# Mutating a minibinder against an RsbRD N-terminal domain protein

The target was an RsbT co-antagonist protein RsbRD N-terminal domain-containing protein from unclassified Desulfobacterales: MELDELNQLLRKRKKDLVEKWFHSVIETYPADGSRFFAGSRDPFTNPVGNTFRKELSELFDRLMDAGENDPLQIGTCLDPMIRIRAVQNFLPSQAIGFMFDFKKILRQDLGDTLQSPGFQDAFVKLEERIDAFGLIAFNNYMQCREKIYQLKTDDIRERTFRAFQRAGLVHEITQDKTEPENYH

The starting binder had 66 residues: MTKDIFKNFLAQSLVYVEENSDPDNPEEDAIEFLEKMVDQYPDEDEEEIEEALRIAKILIKFYFER

Binder helix 1 lay across target F36, F37, F44 to V48, and R83 to Q88. Helix 3 shared that last stretch and continued along the target helix running from C144 to R159.

All structures here were modelled, and every binding outcome is a prediction drawn from them, not a measurement. Each mutant was made from the parent, the best binder so far, and only an improvement replaced it.

## N8T/F9L/V15Y

Binder N8 rested on target F36 and F37, F9 grazed F36, and V15 sat against target P47, V48 and I84. Relative to the parent, the mutant was predicted to be a poorer binder. T8 and L9 lost target F36, while Y15 added T51, F52 and a hydrogen bond to the P80 backbone. Helix 3 shed contacts, so the bulky ring may have shifted the binder.

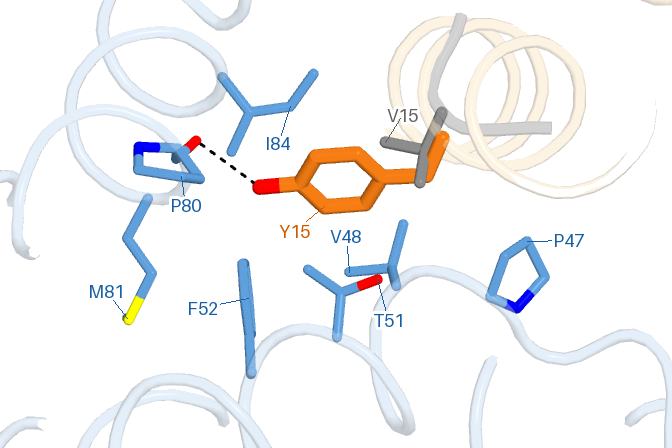
V15Y among target P47, V48, T51, F52, P80 and I84, with the old side chain gray, the new one orange and target residues blue. Each close-up shows one of several predicted models, with close polar atoms joined by dashes; the text follows the consensus of the predictions, so the two can differ.

## N8F/F9L/E19N

N8 and F9 faced target F36, and E19 brushed target P47 and T51. Following these mutations, the modelled complex was about equally stable. F8 kept both target phenylalanines, L9 lost contact, and binder Y16 left target F44. An extra ring beside this aromatic patch brought no evident benefit.

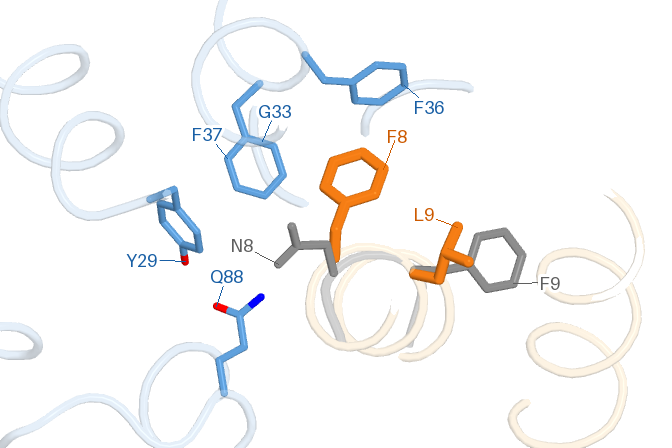
N8F and F9L near target Y29, F36, F37 and Q88.

## D22P/I55E/E65D

D22 and I55 had no lasting contacts, while E65 formed a salt bridge with target K147. The predicted outcome was essentially no change in affinity. D65 kept that bridge and E55 made one to target K152, but binder R54 lost its bridge to target D155, possibly an even trade.

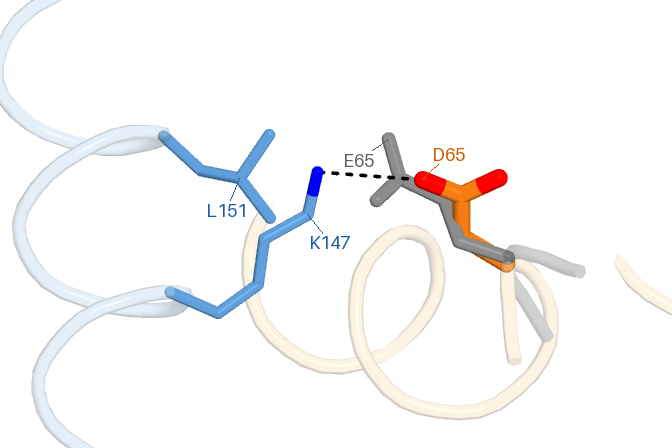
E65D beside target K147 and L151.

## L10E/L14Y/F62I

L14 lay on target V87, L10 skimmed it, and F62 nestled among target A86, V87, C144, K147 and I148. Placed in the parent, these mutations shifted predicted binding very unfavorably. No reliable binding mode emerged. Losing the ring at 62 or disturbing the leucines around V87 could each have spoiled the hydrophobic fit.

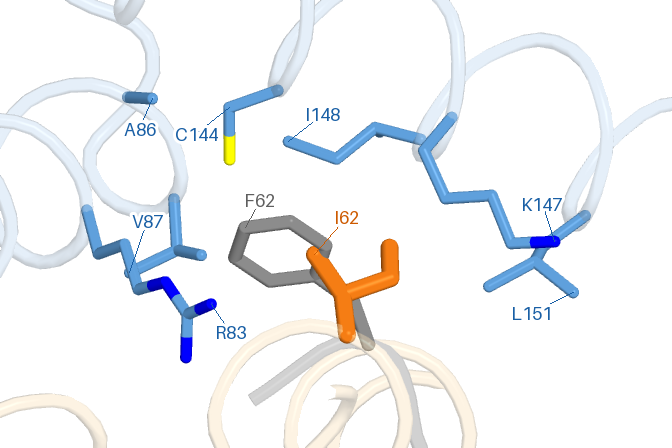
F62I among target A86, V87, C144, K147 and I148.

## K7E/N8S/Y16F

K7 just reached target Q88 and N89, N8 met target F36 and F37, and Y16 leaned on target F44. With the mutations in, predicted affinity roughly held. S8 and F16 kept the same partners, although binder A11 lost target Q88. The tyrosine hydroxyl therefore looked dispensable.

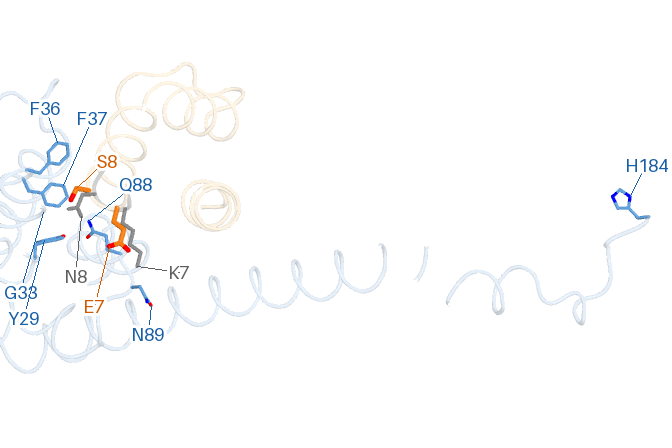
N8S and K7E near target F36, F37, Q88 and N89.

## L14F/E19R/I58A

L14 touched target V87, E19 lay at the rim, and I58 spanned target L151, K152 and D155. The modelled combination appeared to impair binding severely. The binder could not be placed with confidence, so crowding at 14 and lost packing at 58 were only plausible causes.

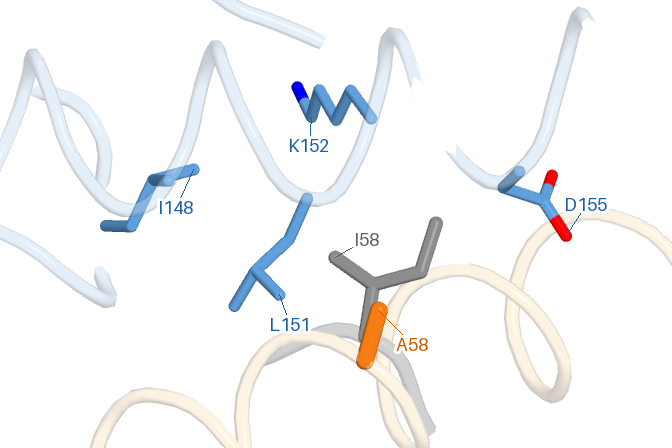
I58A, laid onto the parent's pose, with target I148, L151, K152 and D155.

## N20V/I55S/Y63T

N20 grazed target F44 and I55 had no steady partner, while Y63 lay against target R83 and hydrogen-bonded to it through the backbone. The mutant was predicted to be a far poorer binder than the parent. Its position was uncertain. Threonine may be too small to replace the ring against R83, though that mutation was not isolated.

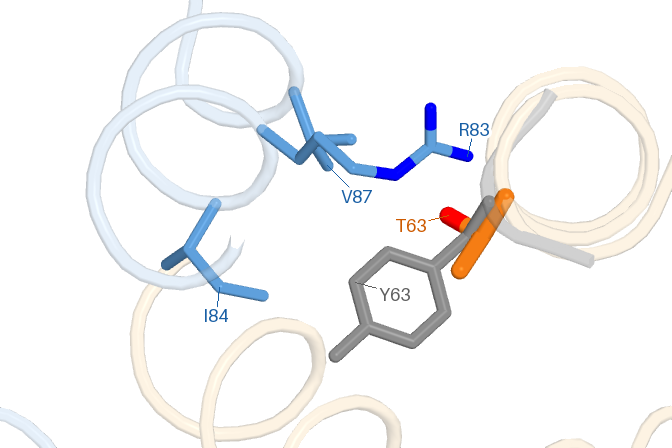
Y63T beside target R83, I84 and V87.

## I5Q/I58F/F62R

I5 was off the interface, I58 covered target L151, and F62 filled the pocket between target V87 and I148. Following the mutations, the computed complex was much less stable. There was no trustworthy pose to inspect, but burying a charge in a largely nonpolar pocket beside target K147 would probably be costly.

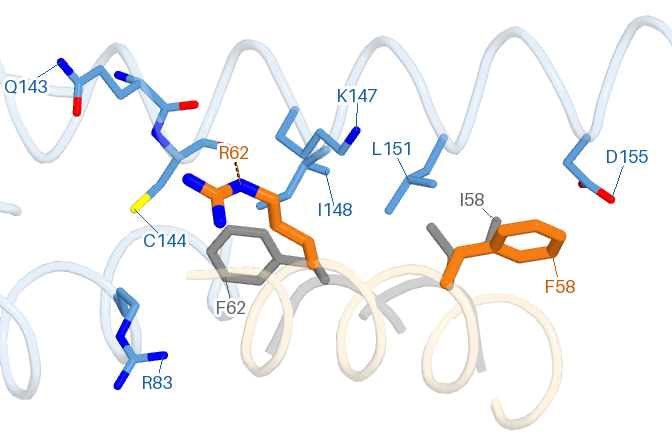
F62R and I58F with target R83, C144, K147, I148, L151 and D155.

## K7G/F9Y/I58A

K7 and F9 made only glancing contacts, whereas I58 bore on target L151, K152 and D155. The prediction was a loss of affinity. Y9 settled on target F36, but A58 scarcely reached the target and binder R54 lost its salt bridge. Alanine probably left a gap, and glycine may also have loosened helix 1.

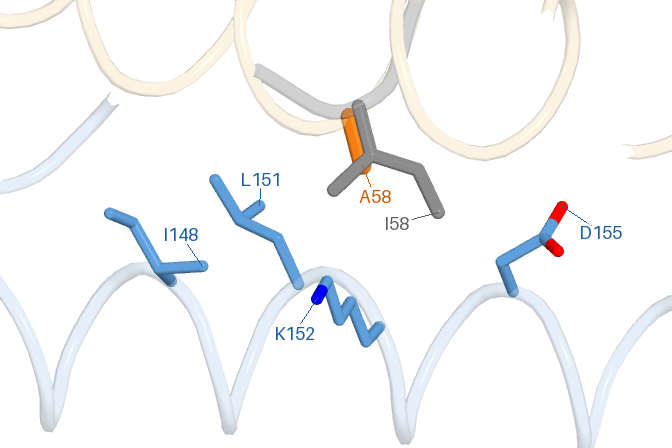
I58A opposite target I148, L151, K152 and D155.

## K7L/F9M/E19N

All three old residues touched lightly: K7 at target Q88 and N89, F9 at target F36, and E19 at target P47 and T51. In the parent, these mutations shifted predicted binding favorably, and the mutant became the new parent.

L7 now packed against target Q88 and M9 against target F36. Between them, binder N8 gained target Y29 and a hydrogen bond to Q88. N19 remained marginal and had already appeared in a neutral mutant, so better nonpolar packing at 7 and 9 was the likelier explanation.

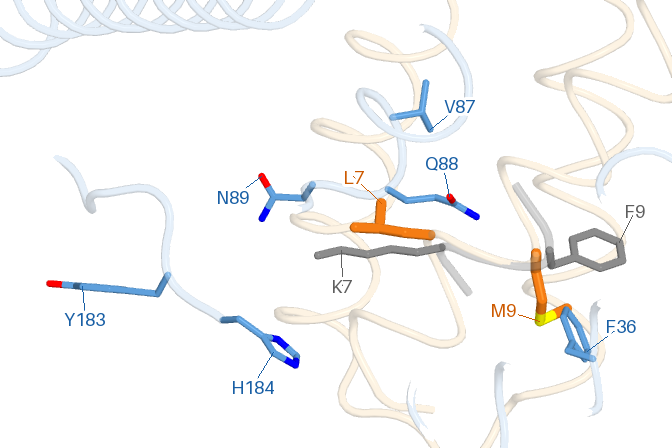
K7L and F9M near target F36, V87, Q88 and N89.

## N8H/A11R/N20R

In the new parent, N8 hydrogen-bonded to target Q88, A11 sat against that same residue, and N20 touched target F44. With these mutations in, predicted affinity fell sharply. H8 lost the hydrogen bond, R20 lost contact, and R11 reached target Y29. Binder Q12 came off target F37 and binder L14 off target V87, suggesting that arginine at 11 wedged the helix away.

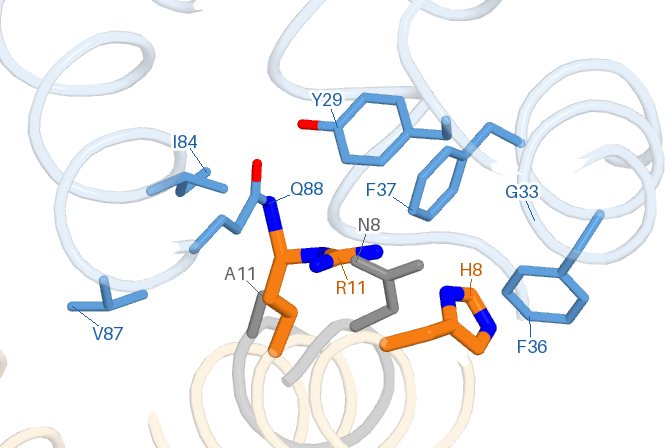
N8H and A11R among target Y29, F36, F37, V87 and Q88.

## L7A/V15F/R66V

L7 lay on target Q88, V15 on target P47, V48 and I84, and R66 paired with target D79. In the model, the mutations appeared to impair binding greatly. F15 extended to target T51 and F52, and A7 made a backbone hydrogen bond to Q88, but binder N8 lost its own bond there and the D79 bridge disappeared. Again a ring at 15 accompanied losses elsewhere, perhaps by displacing the helix.

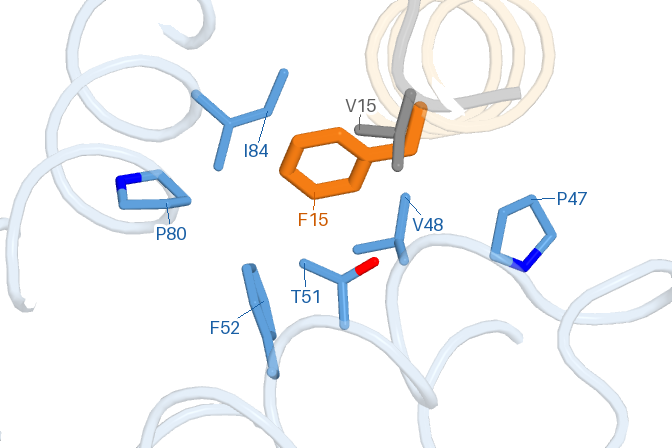
V15F among target P47, V48, T51, F52 and I84.

## L7S/Q12V/Y63D

L7 covered target Q88 and Y63 target R83, while Q12 hydrogen-bonded to target N46 and the V48 backbone. Relative to the parent, this was a much poorer predicted binder. No convincing complex formed. Valine cannot make glutamine's side-chain hydrogen bonds, and the other mutations removed packing surface, so any of them could have contributed.

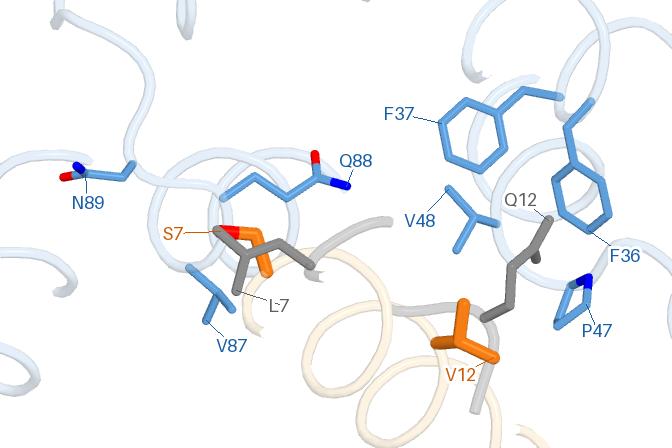
Q12V and L7S with target F36, F37, P47, V48 and Q88.

## I5T/P26A/E65D

Neither I5 nor P26, in helix 2, steadily touched the target, and E65 paired with target K147. Following the mutations, the complex was predicted to be more stable, and this mutant became the parent. D65 kept the bridge, while binder L10 lost target V87 and binder R54 its bridge to target D155. These contacts did not explain the gain.

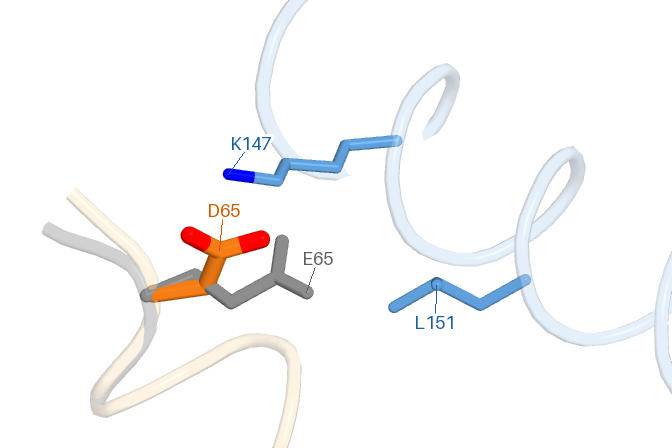
E65D next to target K147 and L151.

## R54L/L59F/F62Y

R54 lay against target D155 and the like-charged R159, L59 against target V87 and I148, and F62 in its pocket. Placed in the parent, the mutations shifted predicted binding unfavorably. L54 lost contact and F59 kept its partners. Y62 hydrogen-bonded to the target R83 backbone but gave up packing on R83 and A86. The pocket may have accommodated a hydroxyl or extra neighboring bulk poorly.

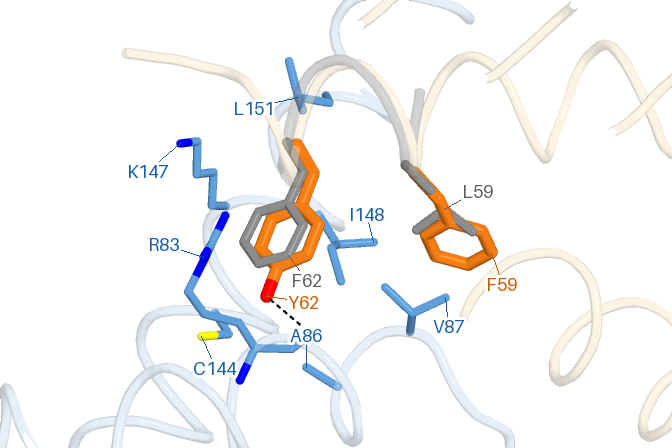
F62Y and L59F among target R83, A86, V87, C144 and I148.

## V17A/Q40G/K57R

V17, Q40 and K57, one on each binder helix, had no persistent target partners. The predicted outcome was little or no change in affinity. The replacements also stayed clear of the target, which probably explained the tolerance despite some reshuffling around target F36.

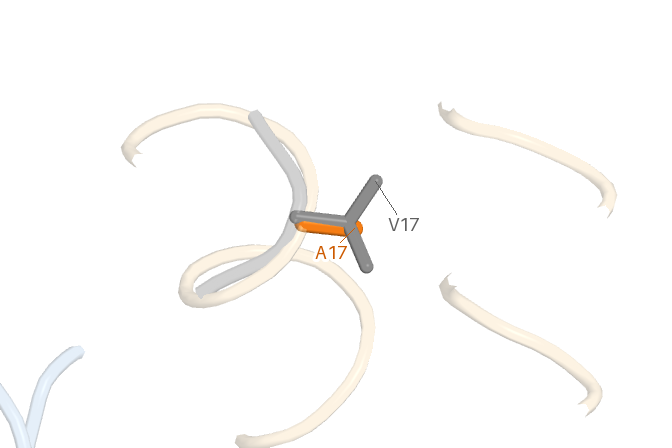
V17A, with no target residue close enough to draw.

## V17A/E27V/I55Q

V17, E27 and I55 likewise lay outside the interface. With these mutations in the binder, computed affinity stayed about level. Only Q55 approached the target, brushing its K152, presumably too lightly to matter.

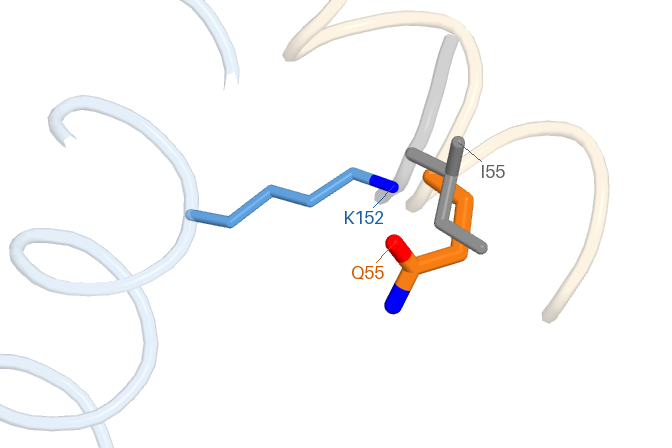
I55Q near target K152.

## Y16R/R54G/F62H

Y16 rested on target F44, R54 on target D155 and R159, and F62 bridged the target helices carrying V87 and I148. The modelled mutations appeared to impair binding. R16 found target P47 and a hydrogen bond to the F44 backbone, but G54 touched nothing and H62 lost target R83, A86 and V87. The smaller, more polar ring seemed to engage only one wall of the pocket.

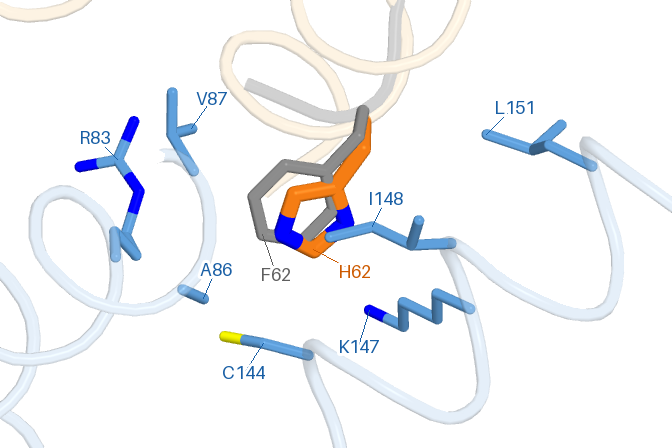
F62H among target R83, A86, V87, C144, K147 and I148.

## The final design and what the target favors

The best design carried K7L/F9M/E19N and I5T/P26A/E65D, and was predicted to bind better than the start: MTKDTFLNMLAQSLVYVENNSDPDNAEEDAIEFLEKMVDQYPDEDEEEIEEALRIAKILIKFYFDR

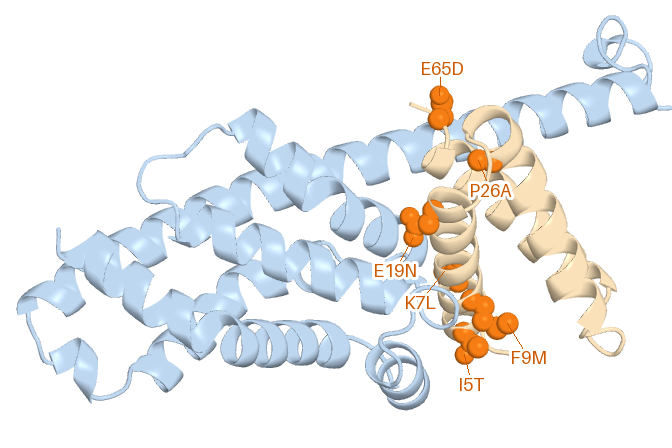
The whole final complex, with the target pale blue, the binder pale orange and side chains that differ from the start as orange spheres.

Mutations always came in groups, so preferences at single positions are inferences. On helix 1, the predictions favor leucine at 7 and methionine at 9, flanking an N8 that can hydrogen-bond to target Q88, although M9's contact with target F36 came and went. They also favor a small A11, Q12 bonding to target N46 and V48, and aliphatic L14 and V15 against the target's nonpolar surface. Position 16 accepted tyrosine or phenylalanine.

On helix 3, they favor I58 and L59 for hydrophobic packing, Y63 against target R83, and phenylalanine at 62, where every replacement came in a poorer mutant. Either acidic residue at 65 paired with target K147, whereas the bridge to target D155 was dispensable.

The predictions argue against large side chains at 11, 14 and 15, against shrinking 58 or 63, and against polarity at 62. New contacts were no guarantee of better predicted binding when existing packing was lost along the way.